# Designing a minibinder against potassium voltage-gated channel subfamily H member 3

The surface this binder covers is a patch of mostly hydrophobic strand residues, bordered by a helix near the target's N-terminus and by polar loops. The target is an arachnid potassium voltage-gated channel subfamily H member 3, possibly just one domain of it, and the binder has 91 residues. All structures and outcomes here are computed, not measured.

Target sequence: MDAAIFIRVVPRHDSNFVLGNAQVPHLYPIVYCSDGFCDLTGFPRAQIMQKGSACTFLYGPETKEEHKQEIERALEKKMEHKLEVLLYKKGATAPFWCLLDIVPIKNEKHENVLFLVSTKDITKSKTDEMEMDDDGEDNGS

Starting binder: MSFEELIEEIVKLMKKYGADEKQLEEVVKLAKNPEKEGQAEFSLFMIARNQLSKEQIKELIELVKEKAGEESEIGKNLITLFKAALRAKSQ

Each trial mutates the best design so far, the parent, and is compared with it. At the start, the binder's helix 3 lies across the patch, with helix 5 alongside.

## Helix 3 and the strand face

The first trial is F45→V, and the variant is predicted to bind less strongly than the parent. The binder's F45, on helix 3, rests against target L19, I105 and L114. With valine there, no reliable bound arrangement emerges. Valine is hydrophobic too, but it is short and less comfortable in a helix, so it may fail to reach and fill the site.

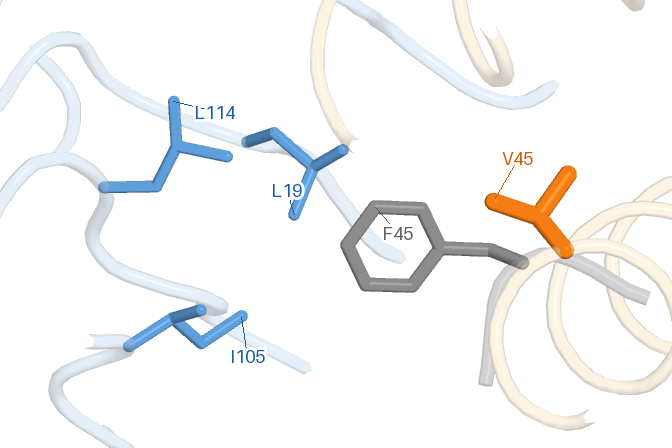
F45→V overlaid on the parent's pose near target L19, I105 and L114, with the old side chain gray, the new one orange and target residues blue. Here and below, any dashes link polar atoms that lie close in one sampled model; a bond that most other predictions lack is treated as absent in the text.

F45→M probably makes a worse binder. Methionine has more reach toward target L19, I105 and L114, yet this variant also lacks a dependable pose. A flexible chain is presumably a poor substitute for a broad, rigid ring against these aliphatic residues.

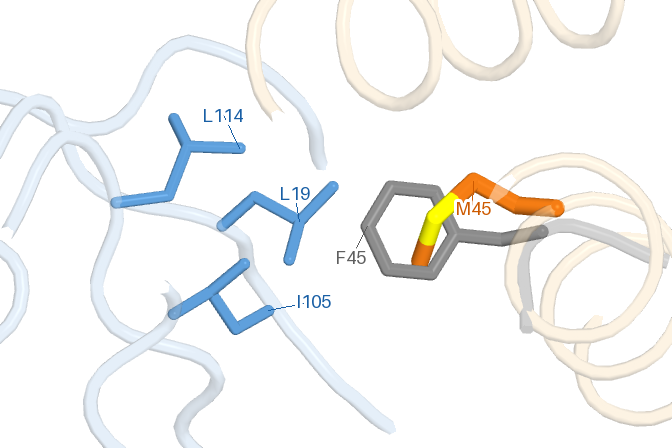
F45→M overlaid on the parent's pose, with target L19, I105 and L114.

The F42→S/R49→L/N50→V variant is expected to bind less tightly than the parent. All three positions are on helix 3. In the parent, F42 sits against target V10, F17 and L116, R49 lies on I105 and hydrogen-bonds to the K106 backbone, and N50 only grazes M1 and F6. The variant cannot be placed with confidence. A small polar serine in a hydrophobic site is a natural suspect, but the mutations cannot be judged separately.

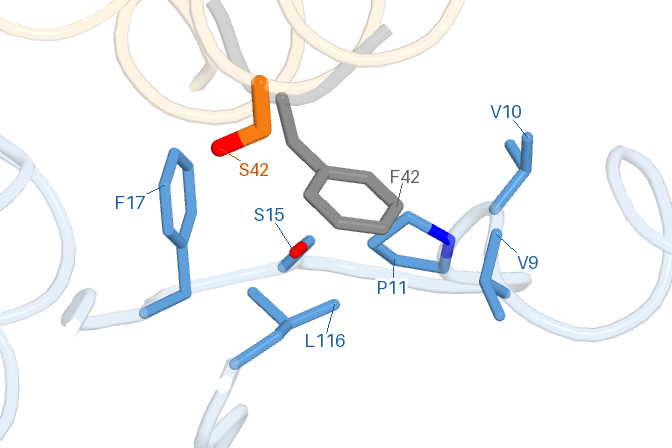
F42→S overlaid on the parent's pose, with target V10, F17, L116 and their neighbours.

With E41→S/K54→M/R87→H, predicted binding weakens. The binder's E41, on helix 3, leans on target F17 and hydrogen-bonds to Y32, though it is also near the like-charged D35. K54 on helix 4 has no consistent contact, and R87 on helix 5 just brushes target V31, V113 and L114. Again there is no trustworthy pose. E41 has the most contact to lose, which suggests a cause without establishing one.

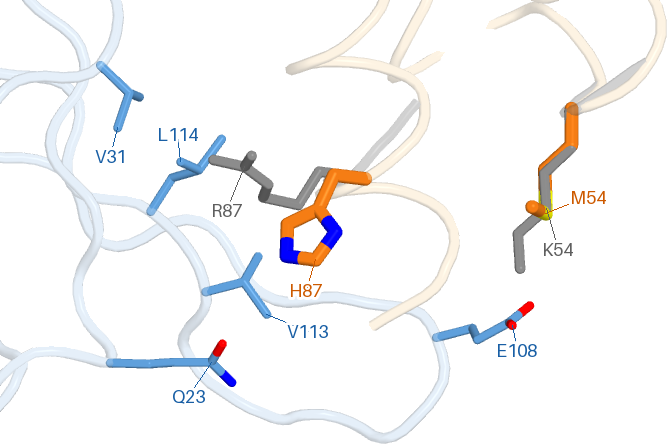
R87→H and K54→M overlaid on the parent's pose, with target residues including V31, V113 and L114.

F42→L is predicted to improve binding greatly, and it becomes the new parent. Leucine meets the same target residues as the ring did: V10, F17 and L116. The new contacts appear elsewhere. The backbone of binder G38 hydrogen-bonds to target S15, binder S43 settles against target F6, and binder K89 forms a salt bridge with target E108. A reasonable inference is that leucine keeps the site hydrophobic while its smaller bulk lets the helix seat better.

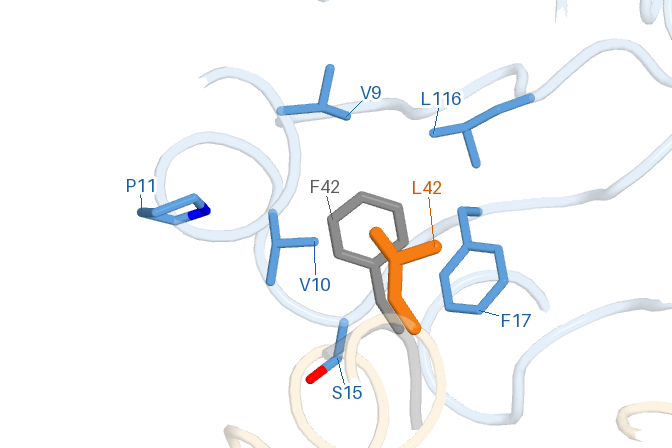
F42→L, with target V10, F17, L116 and nearby residues.

## The loop before helix 3 and the helix's far end

For E35→L, we'd expect weaker binding than the parent's. This binder loop residue hydrogen-bonds to target S15 through its backbone, and leucine keeps that bond. Elsewhere, binder S90 gains contact with target N107 while binder I47 loses target F6. These changes don't clearly explain the result, though a greasy side chain may gain little in this loop.

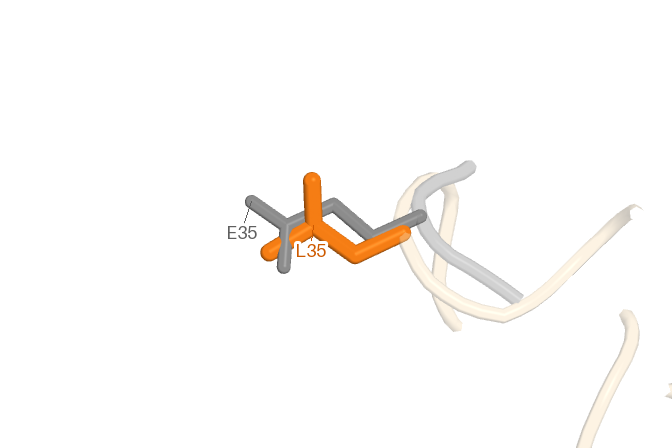
E35→L, with no target residue close enough to be drawn.

The R49→F variant is modelled as binding more strongly, so it takes over as parent. Before the mutation, the arginine forms a salt bridge with target D2, touches I105 and hydrogen-bonds to the K106 backbone. Phenylalanine gives up those polar bonds and lies across I105, K106, N107 and V113. Binder A88 also picks up target L114 and binder Q91 picks up target Q23, while the salt bridge from binder K89 to target E108 disappears. Covering this surface with a ring seems to be worth more than polar bonds that must compete with water.

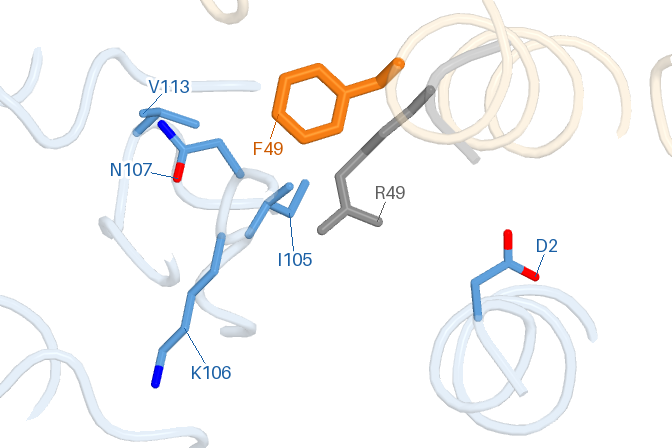
R49→F, with target D2, I105, K106, N107 and V113.

## The middle of helix 3 and its helix 5 neighbour

E41→R/S43→T/F45→E probably gives a much worse binder. In the parent, E41 hydrogen-bonds to target Y32, S43 touches F6, and F45 covers L19 and L114. The variant has no convincing bound pose. Burying a carboxylate against leucines would be costly, but the charge reversal at 41 and the branched threonine at 43 could also contribute.

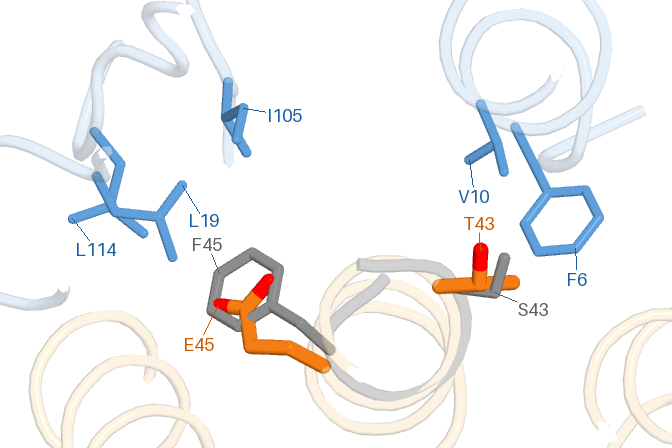
F45→E and S43→T overlaid on the parent's pose, with target F6, V10, L19, I105 and L114.

F45→M/F49→I/Q91→S is expected to bind far less tightly than the parent. Here methionine does reach target L19 and L114, as the ring did. Isoleucine at 49 keeps only N107, losing I105, K106 and V113, and the binder's terminal residue 91 lets go of target Q23. The salt bridge from binder K89 to target E108 returns, evidently without compensating. The reduced coverage at 49 is a plausible cause, but methionine at 45 was already unfavorable alone, so neither can take all the blame.

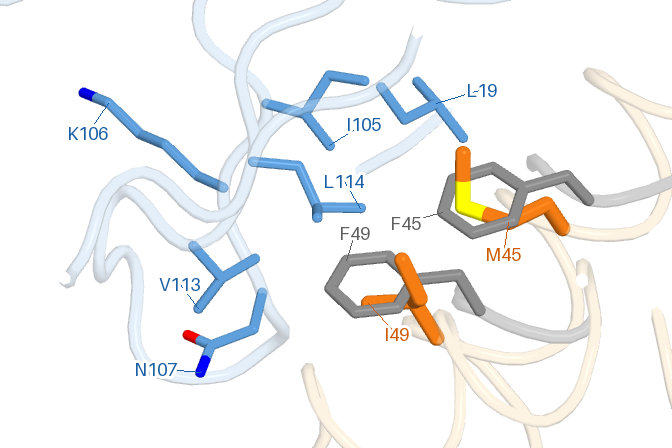
F49→I and F45→M, with target L19, I105, K106, N107, V113 and L114.

For E41→W, the computed strength of binding drops sharply. The parent's glutamate hydrogen-bonds to target Y32, whereas the tryptophan variant finds no reliable pose. Aromatic neighbours on the target might make a ring look attractive here, but tryptophan cannot accept a hydrogen bond as a carboxylate does, and it may be too bulky.

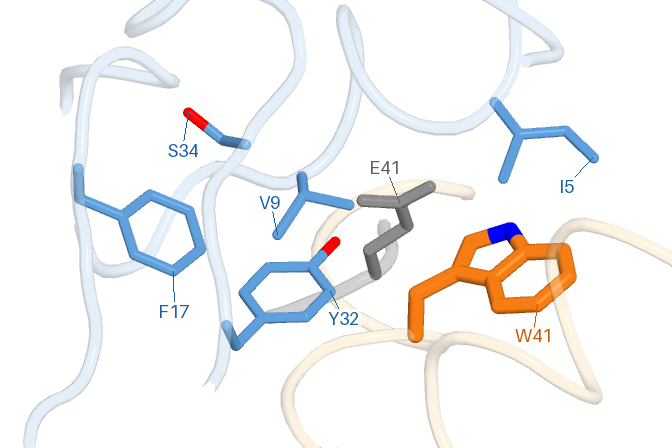
E41→W, with target F17, Y32, S34 and nearby residues.

N77→G is predicted to impair binding severely. The binder's N77, on helix 5, hydrogen-bonds to target D35, while glycine merely skims Y32. Binder F49 also loses target K106. Binder E73 is no longer close to the like-charged D35, but that relief does not rescue the design. Losing a neutral partner for the aspartate probably matters, and glycine may also loosen the helix.

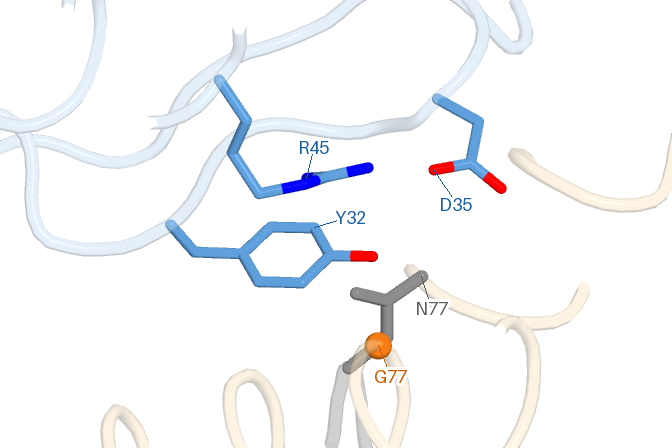
N77→G, with target Y32, D35 and R45.

For E41→A, we'd expect much weaker binding than the parent's. Alanine hardly reaches target Y32, and the hydrogen bond is gone. Since alanine suits a helix and is unlikely to clash, this is a cleaner test than tryptophan. Both a small and a large replacement fare badly, which points to the glutamate's polar contact as the thing that matters.

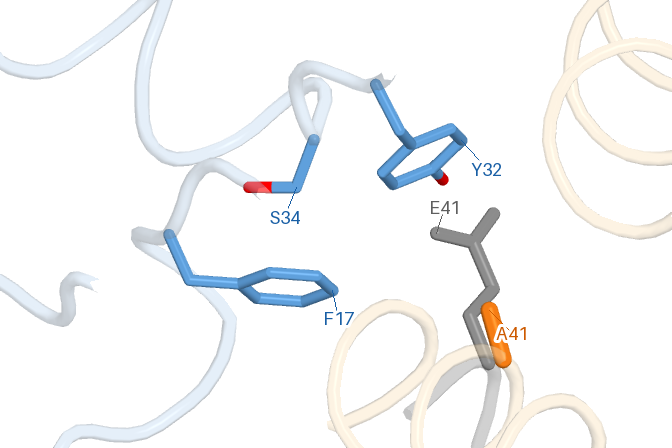
E41→A, with target F17, Y32 and S34.

The L42→F/S43→E/M46→K variant is predicted to bind far less strongly than the parent. Phenylalanine still touches target V10, F17 and L116, but glutamate at 43 loses the serine's contact with F6. M46, also on helix 3, had lightly touched target I5, F6 and I105, and lysine instead lies against target I7. The whole binder shifts: its Q23 leaves target F6, and its E35 and G38 lose their backbone bonds to target S15. Charges beside the target's hydrophobic helix may be disruptive, although the variant also undoes the favorable leucine.

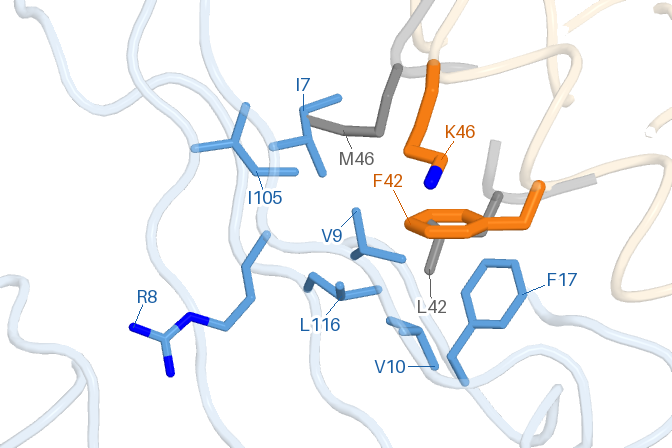
L42→F and M46→K, with target I7, V10, F17, I105, L116 and their neighbours.

## The rim and the supporting helices

K36→D probably makes a neutral change, and the parent stays. Lysine and aspartate alike only brush target S15 from this binder loop. Binder S90 gains a hydrogen bond to target E108 and contact with K109, while binder Q39 loses its bond to the target's H13 backbone and binder Q91 leaves target Q23. The position appears peripheral enough to tolerate either charge.

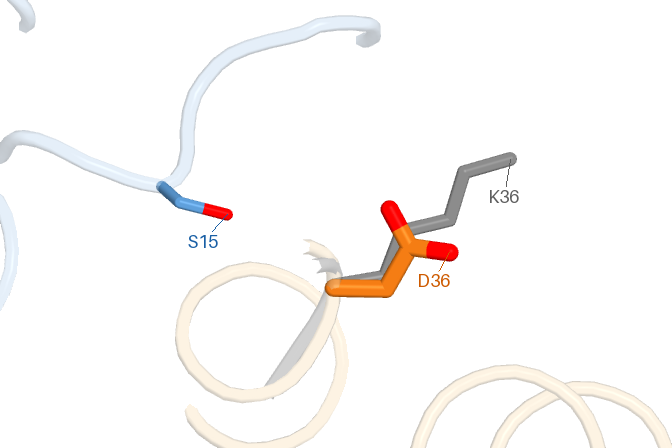
K36→D, with target S15.

The I7→L variant should bind about as well as the parent, by prediction, and is not carried forward. The binder's position 7 is on helix 1 and has no lasting target contact with either side chain. A conservative swap away from the interface has little to change.

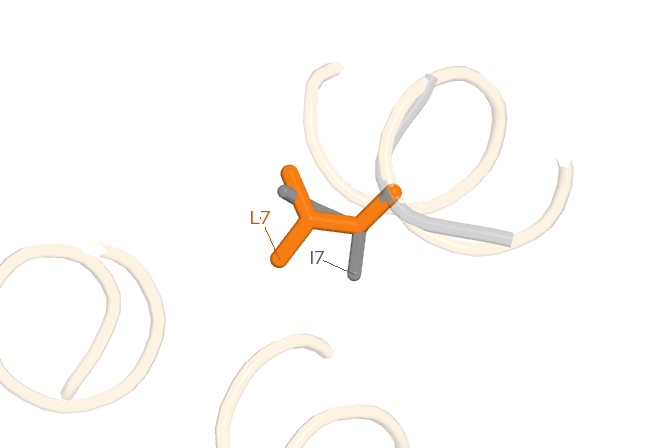
I7→L, with no target residue near enough to be drawn.

With Q23→H/E35→K/A84→V, predicted binding grows stronger, and this variant becomes the parent. On helix 2, histidine keeps the glutamine's contact with target F6, and lysine at 35 keeps the backbone bond to S15. On helix 5, alanine scarcely reached target V31, whereas valine fits against both V31 and L114. Binder Q39 gains contact with target D14, and binder K89 and S90 engage target E108 through a salt bridge and a hydrogen bond. Binder Q91 loses target Q23. Valine filling a hydrophobic gap is an appealing explanation, but none of these mutations is tested alone.

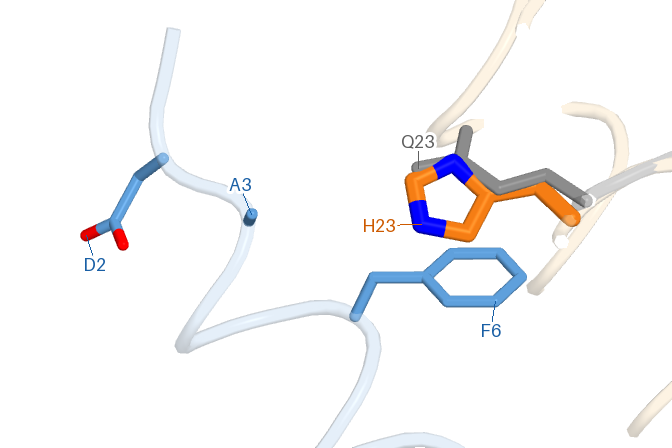
Q23→H, with target D2, A3 and F6.

F49→R is predicted to impair binding badly. Arginine recovers its hydrogen bond to the target's K106 backbone and still touches I105, but it gives up the ring's packing on K106, N107 and V113. Binder A88 also loses target V113 and L114. The reversal agrees with the earlier forward mutation and suggests that the ring helps helix 5 sit against the target too.

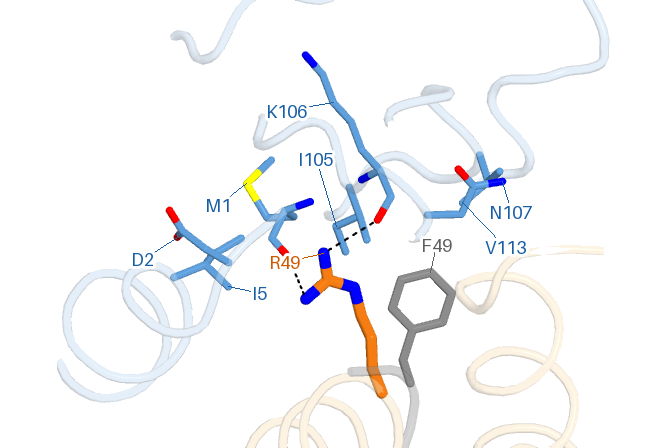
F49→R, with target D2, I105, K106, N107, V113 and nearby residues.

## What this target wants from a binder

The best design carries Q23→H/E35→K/F42→L/R49→F/A84→V. It is predicted to bind far better than the starting design, with a confidently modelled interface.

Final binder: MSFEELIEEIVKLMKKYGADEKHLEEVVKLAKNPKKEGQAELSLFMIAFNQLSKEQIKELIELVKEKAGEESEIGKNLITLFKVALRAKSQ

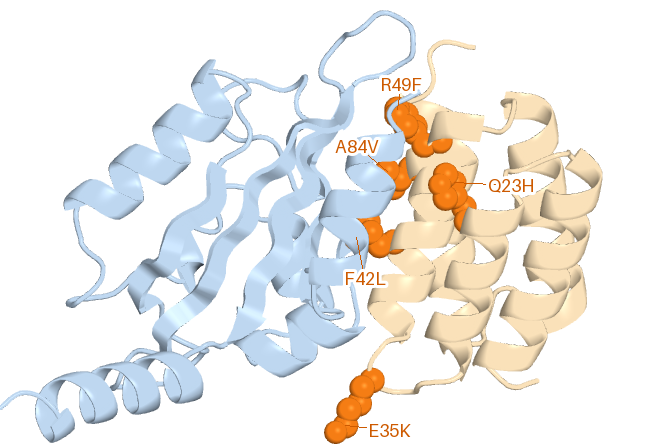
The whole final complex, with the target pale blue, the binder pale orange and side chains that differ from the start shown as orange spheres.

The predictions favor a hydrophobic stripe along binder helix 3, with each side chain sized to its site. Position 42 prefers leucine to phenylalanine against target F17 and L116. Position 45 does best with phenylalanine over L19 and L114, and position 49 with phenylalanine across I105, K106, N107 and V113.

Beside that stripe, the predictions favor keeping binder E41 paired with target Y32 and binder N77 with target D35. Valine at 84 against target V31 and L114, histidine at 23 and lysine at 35 are supported only as a group. Binder positions 7 and 36 tolerate the changes tried.

The predictions argue against trading either ring for the smaller or charged residues tested, replacing E41, or putting glycine at 77 or leucine at 35. Charges at 43 and 46, near the target's N-terminal helix, also look risky, though that evidence comes from a combined mutation.